# Antibody Fv replacements against an Xcc1710-like domain

The target was an Xcc1710-like domain-containing protein from Pseudomonadota, and the sequence used may represent a single domain of it. The site comprised a helical stretch, the loop following it, and neighbouring strands and loops.

Target sequence: MKLQPDKFDVQTISGYGPGWIGLDGEKITTSLVVGSRGQRFDWECARYSELSAAHFARLVDSGPELVLFGSGDRLRFPQPAWLQALVERRIGIETMDTAAACRTYNILAGEGRHVVAALLLESP

Starting Fv: VH: EVQLVQSGAEVKKPGASVKVSCKASGYTFTSHPIHWVRQAPGQGLEWIGGINPDKDYTKYRQKFQGRVTMTADTSTSTVYMELSSLRSEDTAVYYCARVSFVAVPRMAAAFFDVWGQGTLVTVSS VL: DVQVTQSPSSLSASVGDRVTITCRSSQSSGDEEPFVPYSWYLHKPGKAPQLLIYETSIRASGVPDRFSGSGSGTDFTLTISSLQPEDFATYYCMQRYLGLYTFGQGTKVEIK

The two are predicted to dock like this:
Amino acid sequence: MKLQPDKFDVQTISGYGPGWIGLDGEKITTSLVVGSRGQRFDWECARYSELSAAHFARLVDSGPELVLFGSGDRLRFPQPAWLQALVERRIGIETMDTAAACRTYNILAGEGRHVVAALLLESP
Amino acid sequence: EVQLVQSGAEVKKPGASVKVSCKASGYTFTSHPIHWVRQAPGQGLEWIGGINPDKDYTKYRQKFQGRVTMTADTSTSTVYMELSSLRSEDTAVYYCARVSFVAVPRMAAAFFDVWGQGTLVTVSS
Amino acid sequence: DVQVTQSPSSLSASVGDRVTITCRSSQSSGDEEPFVPYSWYLHKPGKAPQLLIYETSIRASGVPDRFSGSGSGTDFTLTISSLQPEDFATYYCMQRYLGLYTFGQGTKVEIK
């Protein structure tokens, strides 16, 4: 599915599909962290079962007002033990499937919100 | 109760500027963008642009680019819209509106959940 | 710019009638999303617009259940199942697309 991102001067997701996310004309096939203030890095996980508190702790450094957790091809809530860093910083988290997280990120970033999306792409 | 209260009616001559205020109450001012929508006599609603007061981040519809400026004062929880080089076709009721979002578990949507009472701006020679 | 066309532009109806209003987007592209949510607003002269429906089909708080929204693709509808005296107003749909907010031209619902 090809997304038409807002015409803001902010990093936006250009599309997504099974096993991939489009960012800045590049097709990315591994789990991705993207932020409205220019954050971009490999999330370094290939399955929900590999997630840890350390993965979620990486999301707080830029001080986003909200973290979007794209949990893969279906909705799966993060374990509470993973969220200590977000709770300590009073950063909210919203959970949805990865496709919905891509769309939500573009809307919030396009309204000037400081948002970080952690997007799980699972591989066999 | 969430409220947006706007400044009073204005009468202006062509070529002048107008500055309309929108004071927010009942919520955390920096948590929602405020956008502006107008309605000229006999016309429908027309989106002008918006501001995110948290970052003073603005976006304007292209036809208003260069004539409109939106600012926010967080100390008074107030947004301002200034429209310059006024023409008779700018005669309208100007509304401010708060943008709200629905994120989870549904696809995100943005919409105008709370509106100010409107400000009549009349441009006449 | 995206254009959003409402139909009809006006209608006359009696209390108790079923009323349907349709919005259609002019957008077209190979990049088009399969779903673009709509919201619906009620507007009476001298009053602020009021949100009725968001995300295509979800009623805003306090909106009676006689109001319903539906649709997909580029065609979206607002239905009032049994028109009440307070429902005589102008109705607008709105679409957010590519960061722009576009209203339909409005549908005036008048008493017959």
């Amino acid at each position: 599915m090809k997304l038409q991102p807002d015409k803001f001067d902010v990093q936006t997701i250009s599309g997504y599909g099974p096993g991939w996310i489009g960012l800045d004309g590049e097709k990315i096939t591994t789990s991705l962290v993207v932020g409205s203030r220019g954050q971009r890095f490999d999330w370094e996980c290939a399955r929900y079962s590999e997630l840890s508190a350390a993965h979620f702790a990486r999301l707080v450094d830029s001080g986003p007002e909200l973290v979007l957790f794209g949990s893969g091809d279906r909705l799966r809530f993060p374990q509470p033990a993973w969220l200590q860093a977000l709770v300590e910083r009073r950063i909210g988290i919203e959970t949805m499937d990865t496709a919905a997280a891509c769309r939500t990120y573009n809307i919030l970033a396009g309204e000037g919100r400081h948002v970080v999306a952690a997007l799980l792409l699972e591989s066999p | 109760e969430v409220q947006l209260v706007q400044s009073g009616a204005e009468v202006k001559k062509p070529g002048a500027s107008v500055k309309v205020s929108c004071k927010a109450s009942g919520y955390t001012f920096t948590s929602h963008p405020i956008h502006w929508v107008r309605q000229a006599p006999g016309q429908g609603l027309e989106w002008i642009g918006g501001i995110n007061p948290d970052k003073d981040y603005t976006k304007y519809r292209q036809k208003f680019q260069g004539r409109v400026t939106m600012t926010a004062d967080t100390s008074t929880s107030t947004v301002y819209m200034e429209l310059s080089s006024l023409r008779s076709e700018d005669t309208a009721v100007y509304y401010c509106a708060r943008v709200s979002f629905v994120a989870v578990p549904r696809m995100a949507a943005a919409f105008f959940d709370v509106w100010g009472q409107g400000t009549l701006v009349t441009v006449s020679s | 710019d995206v254009q959003v066309t409402q139909s009809p532009s006006s209608l006359s109806a009696s209390v108790g009638d079923r009323v349907t209003i349709t919005c259609r987007s002019s957008q077209s592209s190979g990049d088009e999303e399969p779903f673009v949510p709509y919201s619906w607003y009620l507007h009476k002269p001298g009053k602020a617009p009021q949100l009725l429906i968001y995300e295509t089909s979800i009623r805003a708080s306090g909106v009676p259940d006689r109001f319903s929204g539906s649709g997909s693709g580029t065609d979206f509808t607002l239905t009032i199942s049994s028109l009440q005296p307070e429902d005589f107003a102008t109705y607008y749909c709105m679409q957010r697309y590519l960061g722009l907010y576009t209203f339909g031209q409005g549908t005036k619902v008048e008493i017959k």

Every structure and binding outcome described here was computed, and none came from an experiment. Residues are numbered sequentially along each chain, without an antibody numbering scheme.

On the target, the helix presented hydrophobic I107 and L108 beside acidic E111, with backbone groups available at G110 and G112. In the starting model, all three heavy-chain CDRs and light-chain CDR-L3 reached this region. Each mutant was made from the best design so far, called the incumbent, and compared with it.

## Heavy-chain F101->I

With heavy-chain F101->I, predicted affinity increased relative to the starting design. In CDR-H3, both phenylalanine and isoleucine lay against target I107, L108 and E111. Elsewhere, light-chain R96 stopped packing against target E111 but kept its salt bridge. The smaller, branched side chain may have fitted the helix more comfortably, although such similar contacts did not establish a reason. This mutant became the incumbent.

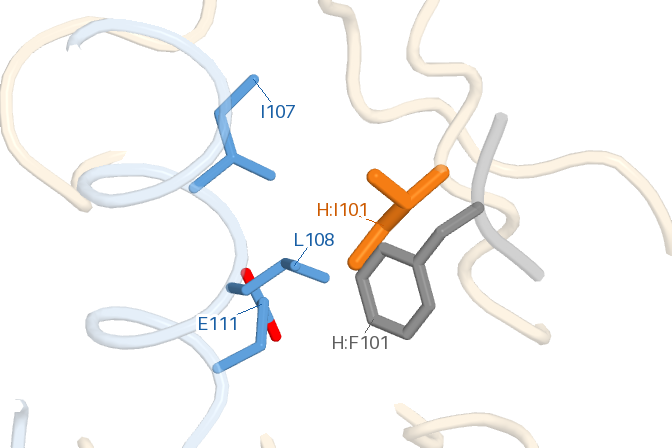
Heavy-chain F101->I beside target I107, L108 and E111, with the old side chain gray, the new one orange and target residues blue. These views use one predicted model apiece and draw its polar contacts as dashes; the text counts only contacts that most of the models share.

## Heavy-chain P33->H

Under heavy-chain P33->H, predicted binding was far worse. The CDR-H1 proline had rested against target E111, whereas the histidine mutant could not be placed reliably on the target. A bulkier ring may have crowded the site, or the loop may have depended on proline's rigidity. Proline was retained.

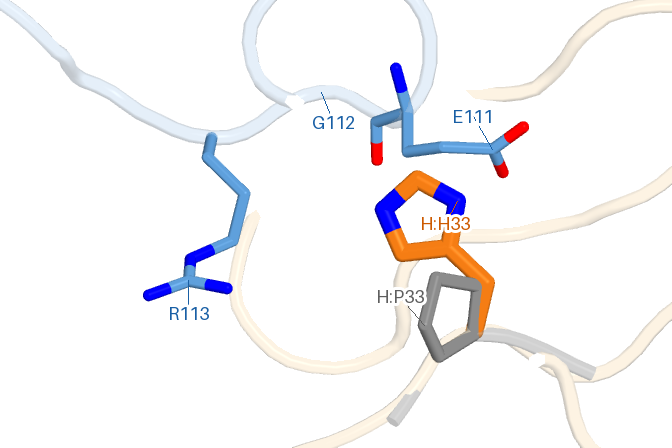
Heavy-chain P33->H laid onto the earlier design's pose, with target E111, G112 and R113.

## Heavy-chain I101->T

Heavy-chain I101->T tended to worsen modelled binding. Threonine kept the contact with target L108 and formed a hydrogen bond to target R113, but gave up isoleucine's packing against I107 and E111. The pose shifted, and heavy-chain Y57 lost contact with target G110. The new polar bond apparently did not compensate for reduced nonpolar coverage of the helix, and isoleucine stayed.

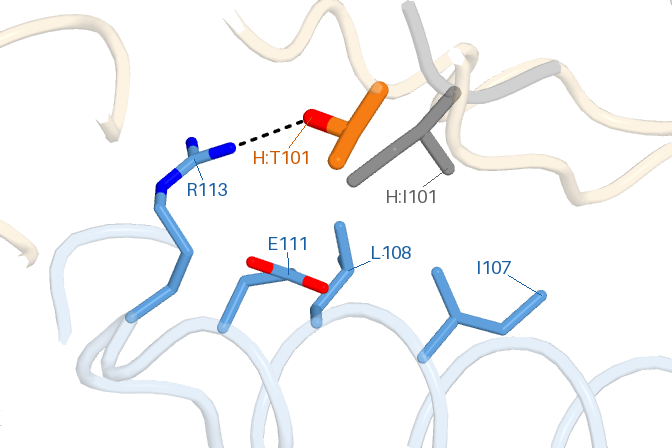
Heavy-chain I101->T with target I107, L108, E111 and R113.

## Heavy-chain H35->R

The next replacement was heavy-chain H35->R. Relative to the incumbent, predicted affinity was lowered. In CDR-H1, histidine's hydrogen bond to target E111 became a salt bridge, and the Fv shifted. Heavy-chain M107 and A110 gained contacts with target R103 and E111, respectively. However, heavy-chain Y57 came away from target G110 and E111, and heavy-chain K59 lost its bond to the G110 backbone. Accommodating the long arginine probably cost more in CDR-H2 than the charge pair returned, so histidine was kept.

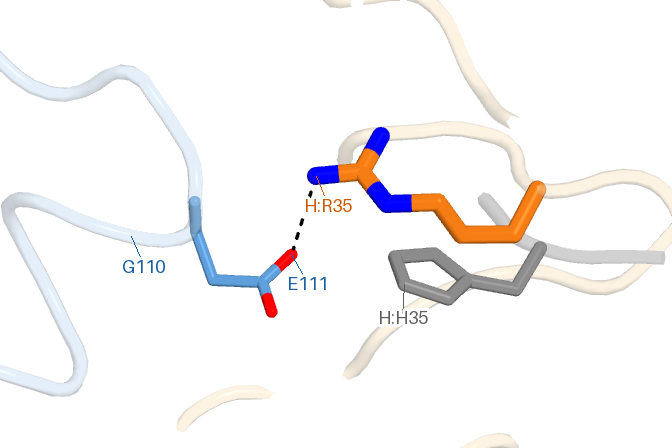
Heavy-chain H35->R with target G110 and E111.

## Heavy-chain K59->Q

With heavy-chain K59->Q, computed affinity decreased relative to the incumbent. This CDR-H2 lysine had engaged the target in three ways: packing against F8, hydrogen bonding to the G110 backbone and forming a salt bridge with E111. Glutamine preserved the backbone bond, but lost the F8 contact and offered E111 only a neutral hydrogen bond. Lysine's charge and long aliphatic stem both seemed useful, and it remained.

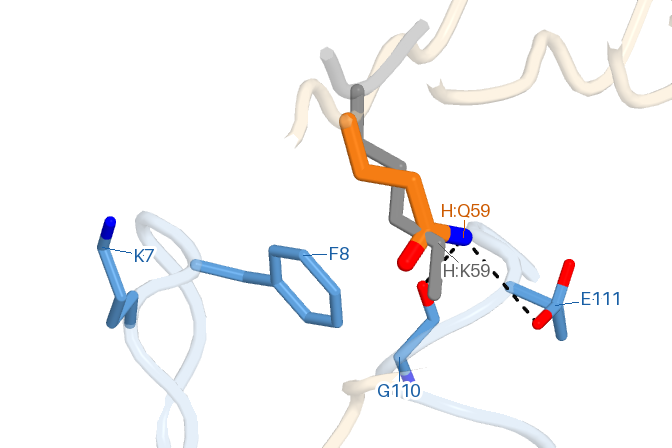
Heavy-chain K59->Q with target K7, F8, G110 and E111.

## Heavy-chain K59->D

Under heavy-chain K59->D, binding was predicted to be far worse. No dependable pose emerged to compare with lysine's contacts at target F8, G110 and E111. Aspartate is short and would bring negative charge toward E111, which plausibly explained why it fared worse than neutral glutamine. The incumbent stood.

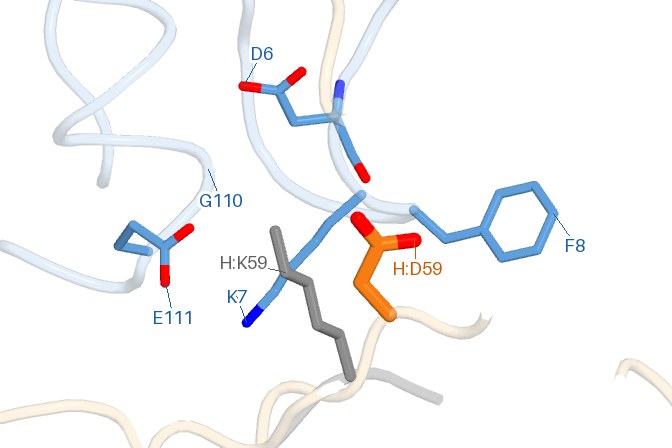
Heavy-chain K59->D with target D6, K7, F8, G110 and E111.

## Light-chain R96->L

Light-chain R96->L improved modelled binding by a large margin. The CDR-L3 arginine had packed against target I107 and formed a salt bridge with E111, while leucine only grazed I107. The pose shifted, bringing heavy-chain A103 onto target L108 and light-chain L98 onto target T12, although heavy-chain I101 lost its L108 contact.

Two close pairings of like charges also disappeared: heavy-chain D54 with target E65, and heavy-chain K55 with target R37. The benefit therefore probably came from how the whole Fv settled, more than from leucine's own contact. This mutant became the incumbent.

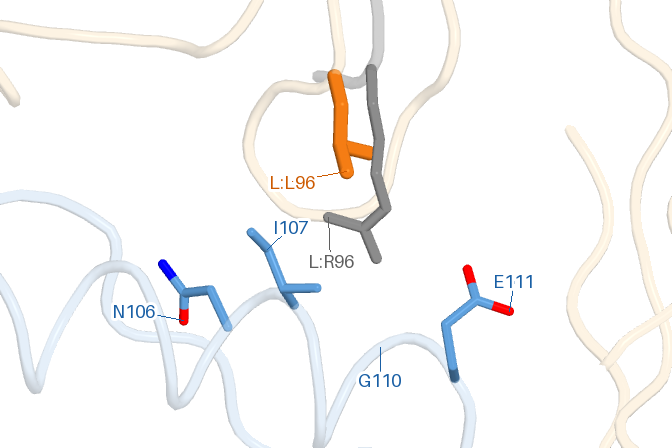
Light-chain R96->L with target N106, I107, G110 and E111.

## Light-chain Y97->R

After light-chain Y97->R, predicted affinity was neither clearly raised nor lowered. The CDR-L3 tyrosine had only brushed target S14, and arginine found no lasting partner. Heavy-chain I101 gained packing against target I107 and L108 as heavy-chain A103 left L108, possibly an even exchange. The replacement was not carried forward.

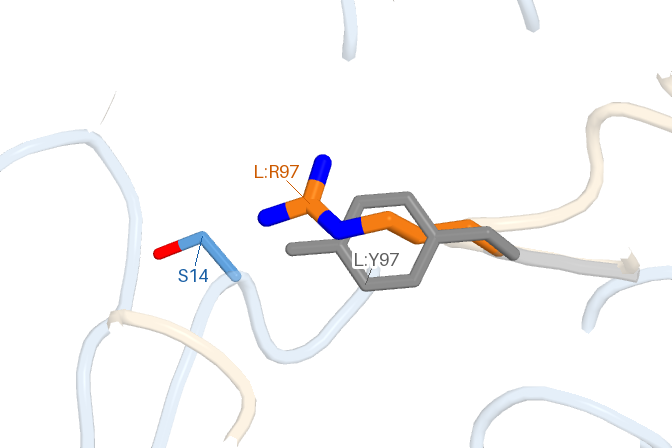
Light-chain Y97->R with target S14.

## Heavy-chain Y57->L

With heavy-chain Y57->L, expected affinity decreased relative to the incumbent. The CDR-H2 tyrosine had covered target G110, E111 and G112, whereas leucine met F8 and G112. Heavy-chain K55 lost both its salt bridge to target E65 and its G112 contact. Light-chain L98 left target T12, while light-chain Y101 gained packing against target E111. Hydrophobicity alone seemed a poor substitute for a flat ring over this glycine-rich stretch, and tyrosine stayed.

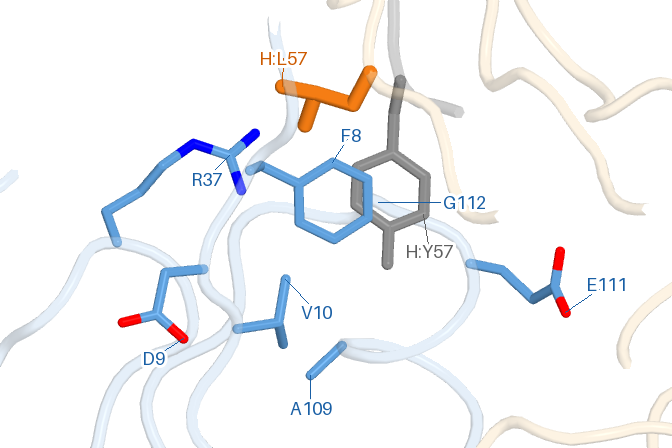
Heavy-chain Y57->L with target residues including F8, E111 and G112.

## Light-chain Y97->Q

Under light-chain Y97->Q, computed binding was essentially unaffected. Tyrosine's marginal contact with target S14 disappeared, and glutamine made no persistent one. Heavy-chain I101 again took over from heavy-chain A103 against target L108. Together with the arginine mutant, this suggested that light-chain position 97 contributed little directly. The incumbent was kept.

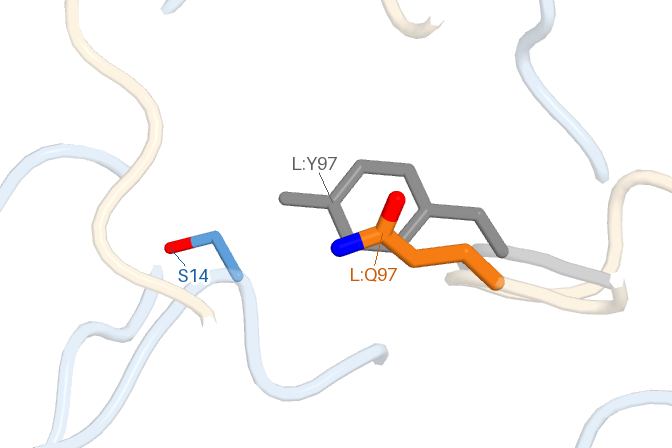
Light-chain Y97->Q with target S14.

## Heavy-chain V99->N

Heavy-chain V99->N tended to weaken predicted binding. The CDR-H3 valine had no consistent target contact, and asparagine just reached target E111. Light-chain Y101 gained packing against E111, while light-chain L98 lost target T12. These changes did not clearly explain the result, though valine may have supported the loop from within. It was retained.

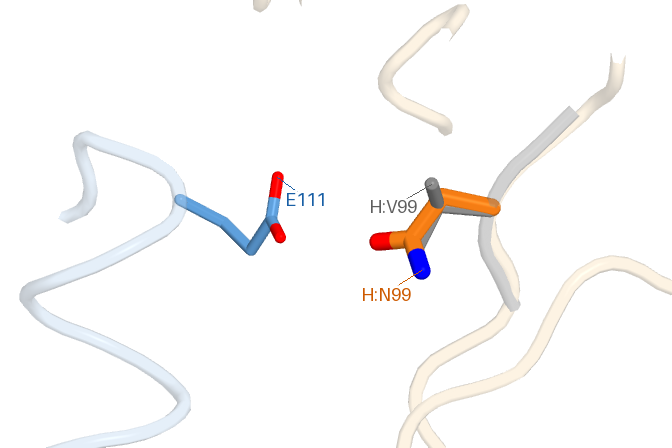
Heavy-chain V99->N with target E111.

## Heavy-chain Y57->N

This mutant carried heavy-chain Y57->N. Relative to the incumbent, modelled affinity was lowered. Asparagine contacted target G112 and hydrogen bonded to its backbone, but lacked tyrosine's coverage of G110 and E111. As with leucine, heavy-chain K55 lost target E65 and G112, light-chain L98 lost target T12, and light-chain Y101 gained packing against target E111. Similar losses from polar and nonpolar replacements pointed to the broad ring as the useful feature. Tyrosine remained.

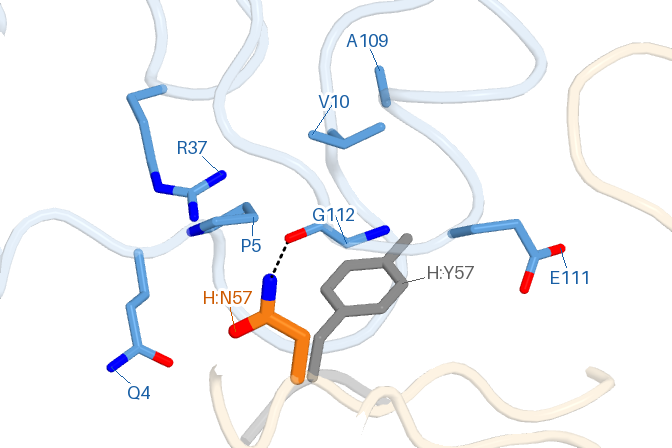
Heavy-chain Y57->N with target residues including A109, E111 and G112.

## Heavy-chain M107->G

With heavy-chain M107->G, predicted affinity increased relative to the incumbent. Methionine had held no stable target contact, while glycine lightly touched target M96, A100 and T104. Heavy-chain I101 gained packing against target I107 and L108, heavy-chain A103 left L108, and heavy-chain R106 approached the similarly charged target R103. Removing the side chain may have given CDR-H3 the room or flexibility to settle against the helix. This mutant became the incumbent.

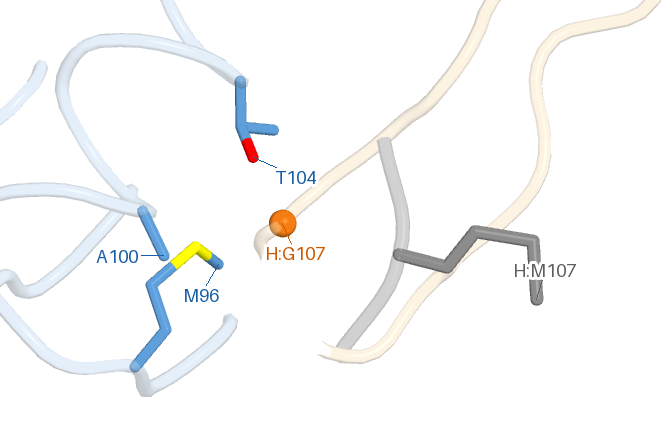
Heavy-chain M107->G with target M96, A100 and T104.

## Heavy-chain R106->S

Under heavy-chain R106->S, modelled binding was about the same. Serine kept this CDR-H3 position's backbone hydrogen bond to target R103 and removed the like-charge pairing, while light-chain F35 gained contact with R103. The repulsion may have been mild, and the backbone bond did not require arginine. The replacement was not adopted.

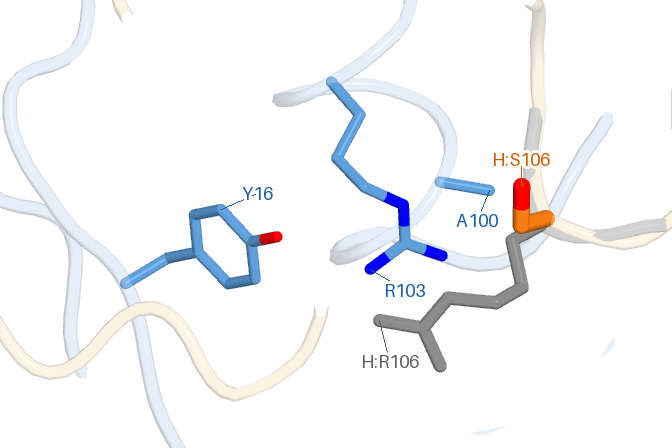
Heavy-chain R106->S with target Y16, A100 and R103.

## The resulting Fv

The best design overall combined heavy-chain F101->I/M107->G with light-chain R96->L. It was predicted to bind far better than the starting Fv, and its interface was modelled with confidence.

Final Fv: VH: EVQLVQSGAEVKKPGASVKVSCKASGYTFTSHPIHWVRQAPGQGLEWIGGINPDKDYTKYRQKFQGRVTMTADTSTSTVYMELSSLRSEDTAVYYCARVSIVAVPRGAAAFFDVWGQGTLVTVSS VL: DVQVTQSPSSLSASVGDRVTITCRSSQSSGDEEPFVPYSWYLHKPGKAPQLLIYETSIRASGVPDRFSGSGSGTDFTLTISSLQPEDFATYYCMQLYLGLYTFGQGTKVEIK

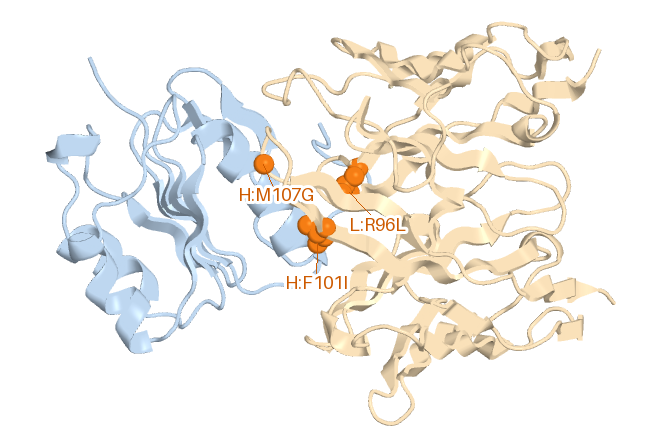
The whole final complex, with the target pale blue, the Fv pale orange and side chains that differ from the start shown as orange spheres.

## What this target wants from a binder

The predictions favored surrounding target E111 and its flanking glycines with compact heavy-chain P33, hydrogen-bonding heavy-chain H35 and N52, aromatic heavy-chain Y57, and long, positive heavy-chain K59. Light-chain Y101 added another hydrogen bond to E111, although neither it nor heavy-chain N52 was varied. Untested salt bridges also joined heavy-chain K55 to target E65 and light-chain D31 to target K27.

Along the helix, the models preferred aliphatic isoleucine at heavy-chain 101, glycine at heavy-chain 107 and leucine over arginine at light-chain 96. Light-chain 97 and heavy-chain 106 tolerated the replacements tried.

On the heavy chain, the predictions argued most strongly against histidine at 33 and aspartate at 59. They also disfavored small polar residues at 99 or 101, glutamine at 59 and loss of the ring at 57. A salt bridge to target E111 was no guarantee of better predicted binding: lysine was favored at heavy-chain 59, but arginine was best avoided at heavy-chain 35 and light-chain 96.